# Nanobody replacements at the interface with an archaeal Toprim domain-containing protein

The target is a Toprim domain-containing protein from Archaea.

Target sequence: MEEAEEILGEIERLKESGKAVVAEGIKDLAALKKLGLKNIYIISAPLFEVCEKIGENNDETAILTDLDREGKLLYSKIKENLTRLGVKIDDRLRERLFRTKLVHMQGLDTYIENLMSS

Starting nanobody sequence: EVQLVESGGGLVQPGGSLRLSCAASGFENFGNSDIGWVRRAPGKGEELVARIDPSDGSTSYADSVKGRFTISADISKNTAYLQMNSLRVEDTAVYYCARGIFLFGGGRIYAGYWGQGTLVTVSS

Here is the predicted structure of the unmutated complex.
Amino acid sequence: MEEAEEILGEIERLKESGKAVVAEGIKDLAALKKLGLKNIYIISAPLFEVCEKIGENNDETAILTDLDREGKLLYSKIKENLTRLGVKIDDRLRERLFRTKLVHMQGLDTYIENLMSS
Amino acid sequence: EVQLVESGGGLVQPGGSLRLSCAASGFENFGNSDIGWVRRAPGKGEELVARIDPSDGSTSYADSVKGRFTISADISKNTAYLQMNSLRVEDTAVYYCARGIFLFGGGRIYAGYWGQGTLVTVSS
């Protein structure tokens, strides 16, 4: 199966489930929305507050911060907060993305489109 | 059981109209993913025709059908529609309803669910 199909399959699984997705900022939100993801939270407030809002309505969440060092640190902090609130973490898409050359979530839609053009 | 069932195909003269329906059943939330129409004409591959996000009504169309075809959705009925106006002979195809991700930038489709198809024939 091609790399793009594997990524799109995980995206569709998240879409069908309605799970929360956490991204860093507005550009990440825009890229994820172009791929059809919904129920997206961004880090627009102190992290604890964002995670509390997630926990109020969600029992499982995918964390889609950037894949660089800073994004990994942010991932760990988000995971710690959500886990304390009883929210399960869905890592399937993130783990798949680490196998790619993608670094910044704001480029995910373009990355997939480029893969499918080849 | 999850299903997509198309209806509304038939024989029509050039310049005519048809309305296709795609009834979805078995999905927990119809609005969570896009519905698209894909057609396969004789001797050709799949062509992505239109998509809709039922949750917010956003749409995209292939250049070949812009201004002639309109996709819509009714969440209360778990149904999407394709209104096809000003039909041309080159619109002759089997039309499939699909659910998934539709990327018009390369005409690429990732669909986990497909209907059986409905034949549209445009002929004098």
């Amino acid at each position: 199966m091609e790399e793009a199909e594997e990524i799109l399959g995980e995206i569709e699984r998240l879409k069908e489930s309605g799970k929360a997705v956490v991204a860093e900022g507005i550009k990440d939100l825009a890229a994820l929305k172009k791929l059809g993801l919904k129920n997206i939270y961004i880090i627009s407030a102190p992290l604890f507050e964002v995670c509390e809002k997630i926990g109020e309505n969600n029992d499982e969440t995918a964390i889609l911060t950037d894949l660089d060092r800073e994004g990994k640190l942010l991932y760990s902090k988000i995971k710690e907060n959500l886990t304390r609130l009883g929210v399960k973490i869905d890592d399937r898409l993130r783990e798949r993305l680490f196998r790619t050359k993608l670094v910044h979530m704001q480029g995910l839609d373009t990355y997939i489109e480029n893969l499918m053009s080849s | 059981e999850v299903q997509l069932v198309e209806s509304g195909g038939g024989l029509v003269q050039p310049g005519g109209s048809l309305r296709l329906s795609c009834a979805a059943s078995g999905f927990e939330n119809f609005g969570n993913s896009d519905i698209g129409w894909v057609r396969r004409a004789p001797g050709k591959g799949e062509e992505l025709v239109a998509r809709i996000d039922p949750s917010d009504g956003s749409t995209s169309y292939a250049d070949s059908v812009k201004g002639r075809f309109t996709i819509s959705a009714d969440i209360s009925k778990n149904t999407a529609y394709l209104q096809m106006n000003s039909l041309r002979v080159e619109d002759t195809a089997v039309y499939y309803c699909a659910r998934g991700i539709f990327l018009f930038g390369g005409g690429r489709i990732y669909a986990g669910y497909w209907g059986q198809g409905t034949l549209v024939t445009v002929s004098s």

All structures and changes in binding described here are computed predictions, not experimental observations.

## CDR3 and the target helices

The first candidate, Y110->I in the binder's CDR3 loop, is predicted to be severely damaging. In the starting design, Y110 lies against L8, G9 and E12 of the target's N-terminal helix. With isoleucine the binder cannot be placed reliably, so any need for a broad ring here is only an inference. The starting design remains the template, the best design so far, on which the next candidate is built.

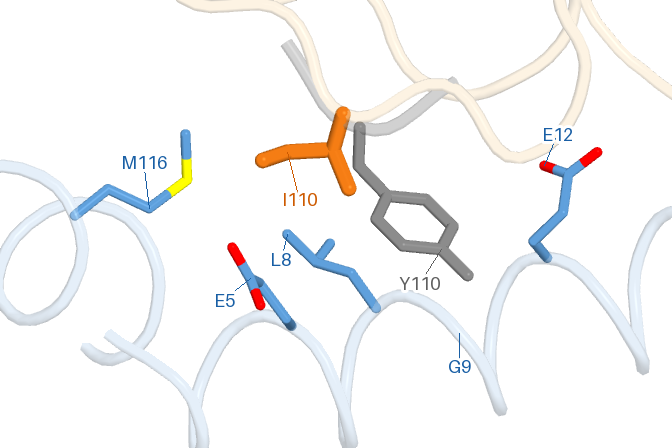
Y110->I near target E5, L8, G9, E12 and M116, with the old side chain in gray, the new one in orange and target residues in blue. Here and below, any dashes link polar atoms that lie close in one sampled model; some don't hold up in repeat predictions, and the text doesn't count them.

G112->L, further along CDR3, is predicted to be tolerated, with essentially no change in binding. The glycine has no consistent partner, whereas leucine reaches target E12. That added contact brings no evident benefit, and the replacement is not kept.

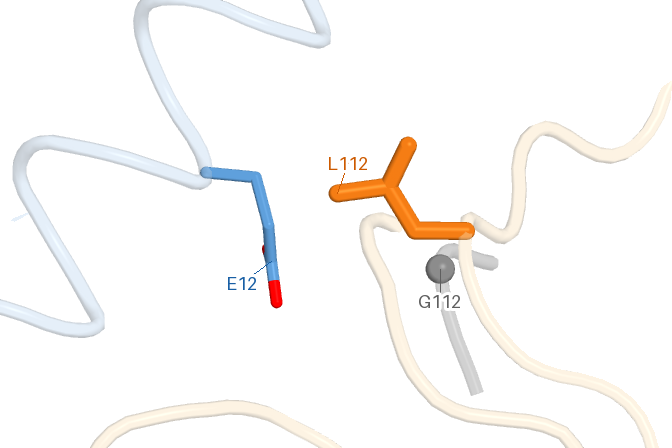
G112->L beside target E12.

The CDR3 replacement F102->Y is predicted to be advantageous. Phenylalanine makes no lasting contact, but tyrosine rests against target L8 and E12 and hydrogen-bonds to E12, suggesting that the hydroxyl helps seat the ring. The pose also shifts: binder F27 and N29 engage target E16, and binder F104 meets target L8. Meanwhile, binder N32 loses its bonds to target E16 and K38, and binder S55 leaves K38. The gain may reflect this whole rearrangement. The candidate becomes the template.

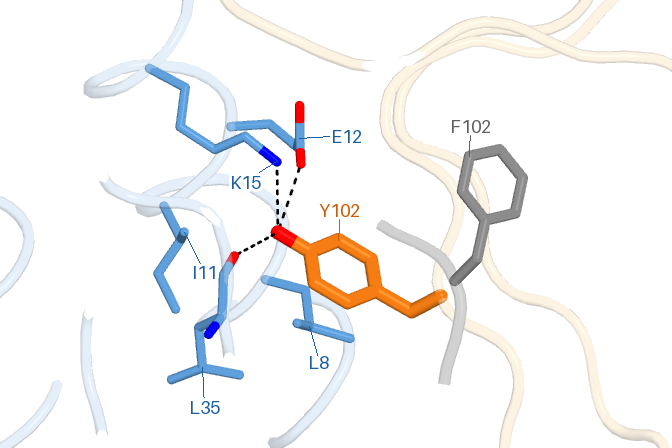
F102->Y among target L8, I11, E12, K15 and L35.

For Y110->F, the predicted effect is neutral. Phenylalanine preserves the tyrosine's contacts with target E5 and L8 and adds G9, although binder S33 loses its hydrogen bond to target K15. In this template the ring appears to matter more than its hydroxyl. Y110 is retained.

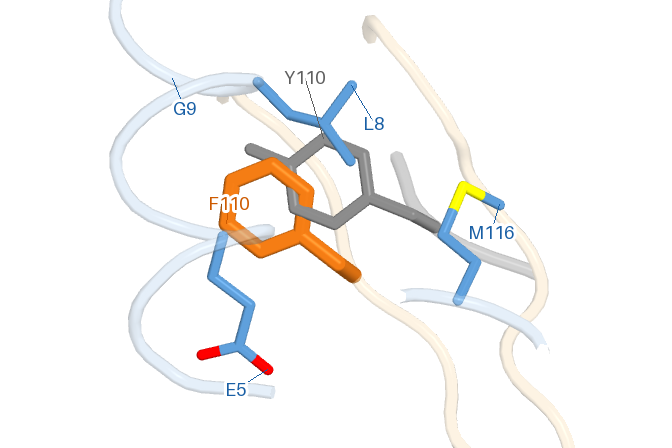
Y110->F with target E5, L8, G9 and M116.

G105->R in CDR3 is predicted to be advantageous and is carried forward. Glycine only grazes target S117, in the C-terminal helix. Arginine extends along target E113 and S117, forms a salt bridge with E113 and hydrogen-bonds to N114, while its backbone also bonds to E113. A long, positively charged side chain plausibly suits this acidic and polar patch.

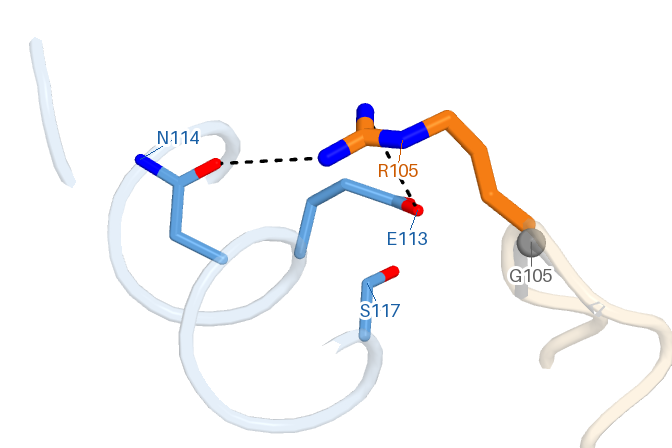
G105->R alongside target E113, N114 and S117.

Against the new template, Y110->V is predicted to be very damaging. Tyrosine here covers target E5 and L8 and hydrogen-bonds to the backbone of G9, whereas valine reaches only E5. Binder R105 also loses its contact with target S117, and binder R108 its bond to the target M116 backbone. A short, branched side chain seems unable to stand in for the ring.

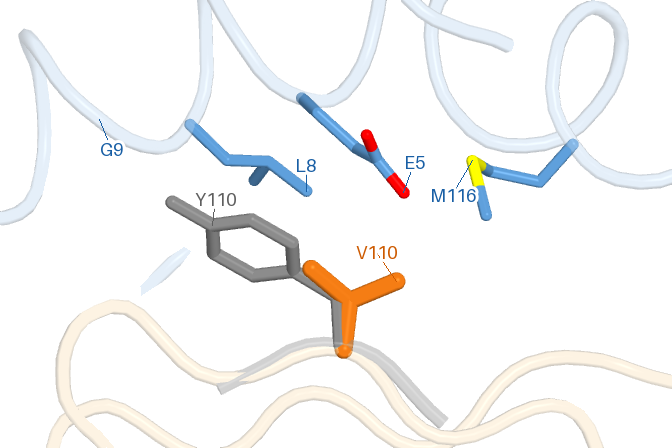
Y110->V near target E5, L8, G9 and M116.

## CDR1 near target E16

The CDR1 replacement N29->I is predicted to be damaging. Asparagine hydrogen-bonds to the backbone of target E16, which an isoleucine side chain cannot do, and the new residue finds no stable partner. Binder F27 parts from target E16, and binder S55 loses a hydrogen bond to target K38. A new bond between binder S33 and target E16 apparently does not compensate.

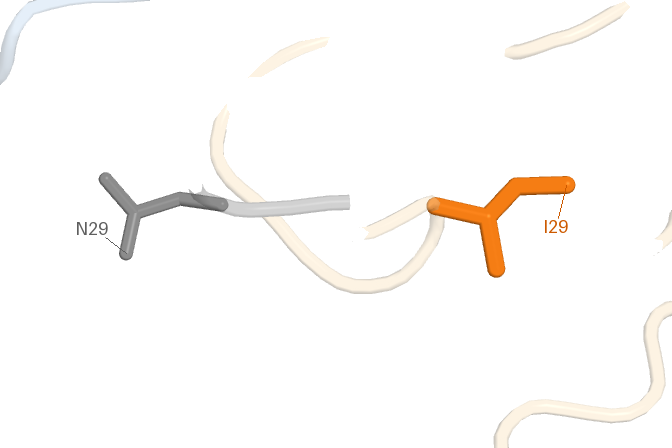
N29->I, with the old binder overlaid on the new pose and no target residue near enough to draw.

## CDR3 near target M116

With F104->I, the prediction is strongly damaging. F104 sits against target L8, I112, E113 and M116, a largely hydrophobic surface spanning the N- and C-terminal helices. Isoleucine merely brushes target M116 and S117. The backbone bond from binder R105 to target E113 also disappears, as does the packing of binder R108 against target M116. Hydrophobicity alone seems insufficient without the ring's size and shape.

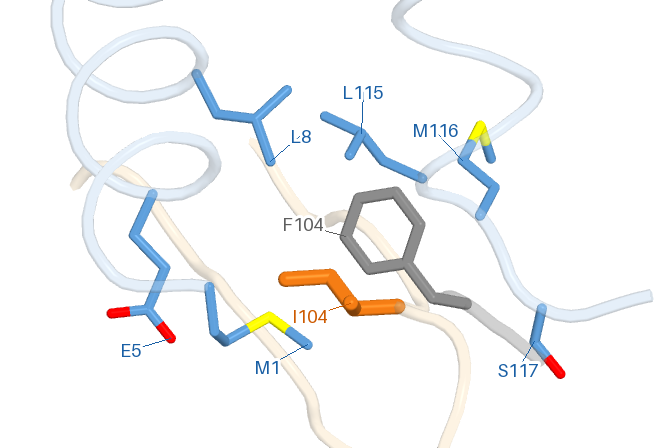
F104->I, with the old binder overlaid on the new pose, near target M1, E5, L8, L115, M116 and S117.

R108->F is likewise predicted to be highly damaging. Arginine lies along target M1 and M116 and hydrogen-bonds to the M116 backbone, while phenylalanine holds no persistent contact. Binder Y102 loses a bond to the target L35 backbone, and binder R105 loses part of its hold on target E113. Binder N29 gains a bond to the target S17 backbone and binder I109 meets target E5 and L8, but these gains appear not to replace a flexible hydrogen-bond donor.

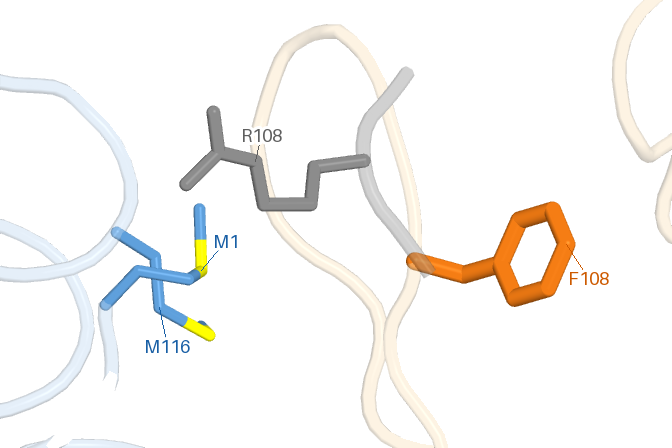
R108->F beside target M1 and M116.

## CDR1 and CDR3 along target E12 to S17

Reversing a CDR1 charge with E28->K is predicted to be tolerated, without gain. Glutamate makes only glancing contact with target E16 and S17, and lysine does the same with E16. The position is probably too peripheral for its charge to matter much, and the template keeps E28.

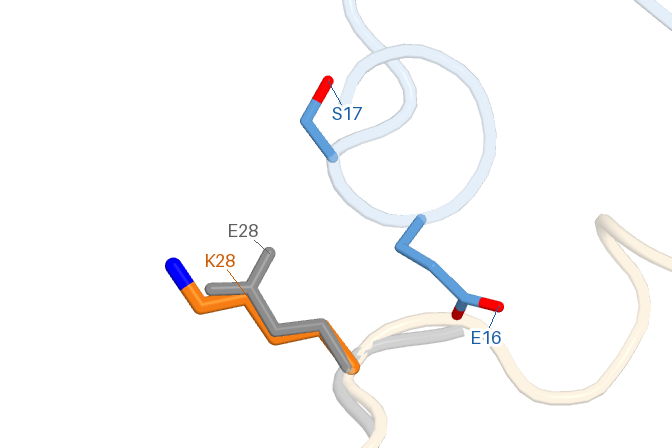
E28->K near target E16 and S17.

G100->V, early in CDR3, is predicted to be severely damaging. Glycine lies just within reach of target E12 and K15, whereas valine presses against E12. Binder Y102 loses both its packing and its hydrogen bond with that glutamate, and binder R105 loses contact with target S117, although binder N32 gains contacts with target E16. Valine may crowd the interface or disfavor a loop conformation that glycine allows.

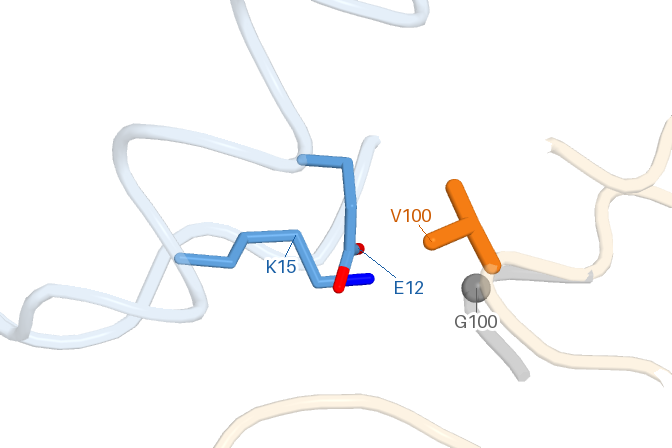
G100->V with target E12 and K15.

## CDR3 around target L8 and E113

F104->M is predicted to be damaging, though less so than isoleucine at this position. Methionine keeps target L8 and adds a backbone hydrogen bond to S117, but gives up I112, E113 and M116. Elsewhere, binder D53 and S55 lose their polar links to target K38, and binder Y102 its bond to target L35. Binder N29, N32 and Y102 gain contacts with target E16, K38 and M116, respectively. A flexible chain may adapt better than a branched one while still covering less than the ring.

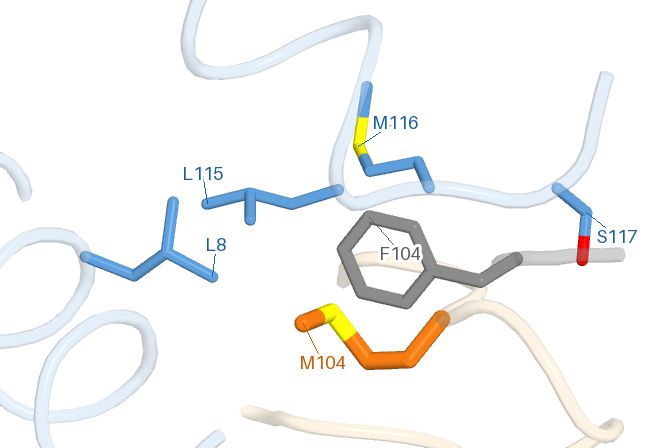
F104->M, with the old binder overlaid on the new pose, near target L8, L115, M116 and S117.

The candidate carrying Y110->Q is predicted to suffer a strongly damaging effect. The template's tyrosine contacts target E5, L8 and the G9 backbone, but glutamine yields no dependable binding arrangement to compare. Together with the isoleucine, valine and phenylalanine results, this suggests that hydrogen-bonding capacity cannot substitute for an aromatic face.

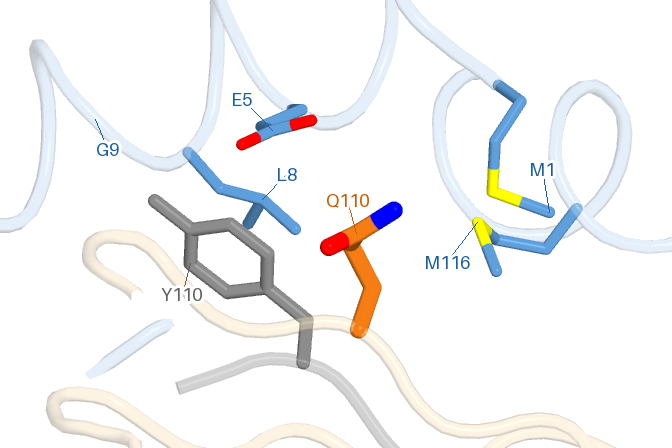
Y110->Q among target M1, E5, L8, G9 and M116.

On the template that now contains Y102 and R105, G112->L is predicted to be advantageous. Glycine only skims target E12, while leucine settles against both L8 and E12. Binder E28 gains contact with target S17 and binder N32 with target E16. Binder F27 leaves target E16, and binder S55 and Y102 lose hydrogen bonds to target K38 and E12, respectively. In the starting design this leucine reached only E12, so access to hydrophobic L8 may explain the different outcome. This candidate becomes the template.

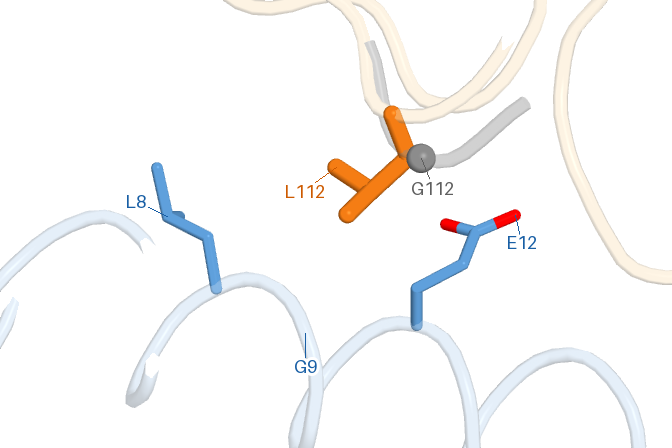
G112->L beside target L8, G9 and E12.

R105->N is predicted to be damaging. Asparagine keeps the packing and backbone bond with target E113 and adds a side-chain hydrogen bond to it. However, arginine's salt bridge and its bonds to target N114 and S117 are gone, and binder Y113 loses contact with target E12. Charge, reach or both therefore seem to contribute here.

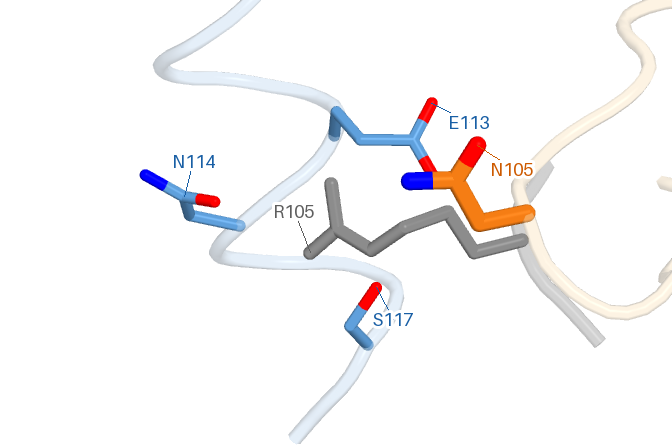
R105->N alongside target E113, N114 and S117.

For Y102->D, the prediction is very damaging. In this template, tyrosine nestles against target L8 and L35 and hydrogen-bonds to the L35 backbone, whereas aspartate scarcely reaches L8. Binder L112 gains target G9, but binder Y113 loses target E12. A short, charged side chain is probably a poor match for these leucines.

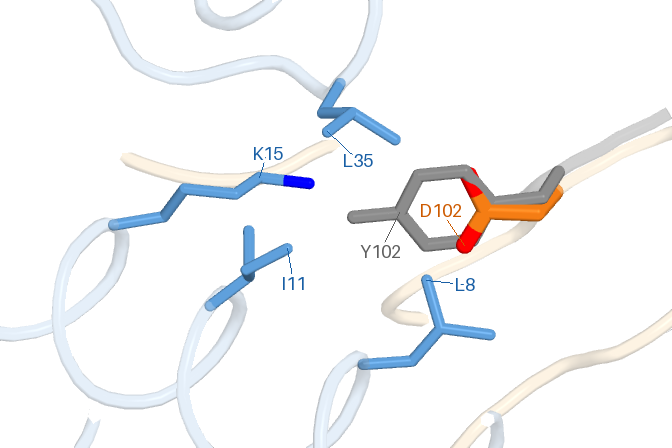
Y102->D among target L8, I11, K15 and L35.

## CDR1 near target K15

S33->T in CDR1 is predicted to be damaging. Serine hydrogen-bonds to target E12 and K15, while threonine bonds to E12 and E16 and only leans against K15. Binder Y102 regains its bond to target E12 as binder Y113 loses contact with that residue. The added methyl group may disturb a closely fitted polar site, although these mixed changes do not clearly explain the result.

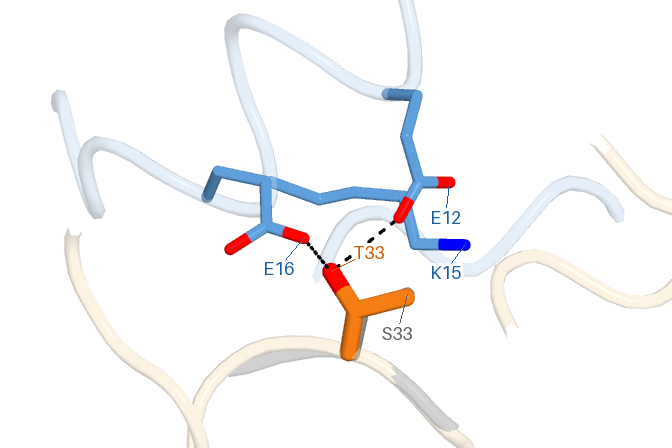
S33->T with target E12, K15 and E16.

## The whole interface

The best design overall carries F102->Y/G105->R/G112->L. Together these replacements are predicted to be highly advantageous relative to the starting nanobody, and the interface is modelled with confidence.

Final nanobody sequence: EVQLVESGGGLVQPGGSLRLSCAASGFENFGNSDIGWVRRAPGKGEELVARIDPSDGSTSYADSVKGRFTISADISKNTAYLQMNSLRVEDTAVYYCARGIYLFRGGRIYALYWGQGTLVTVSS

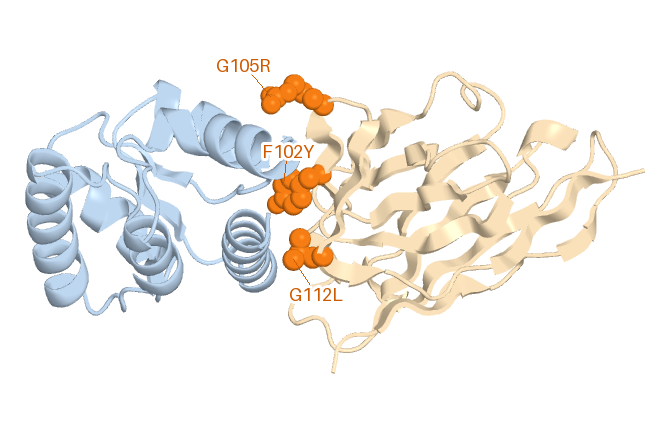
The whole final complex, with the target in pale blue, the binder in pale orange and side chains that differ from the start as orange spheres.

The predictions favor a CDR3 that covers the hydrophobic surface around target L8, L35, I112 and M116 with aromatic rings. On the binder, this means tyrosine at 102, where it can also bond to the target backbone, phenylalanine at 104, and tyrosine or phenylalanine at 110. Leucine at binder position 112 helps in the presence of Y102 and R105, where it reaches target L8.

Around this core, the predictions favor long, positively charged donors at the target's C-terminal helix: binder R105 for target E113, N114 and S117, and binder R108 for the target M116 backbone. Small polar residues suit CDR1, with binder N29 bonding to the target E16 backbone and binder S33 to target E12 and K15. Binder D34, D53 and R99 form modelled salt bridges with target K15, K38 and E16, respectively, though no candidate tests them.

The binder changes to avoid, on these predictions, are non-aromatic side chains at 102, 104 or 110, a short neutral residue at 105, and hydrophobic replacements for the donors at 29 and 108. Even modest branched bulk is disfavored at G100 and S33.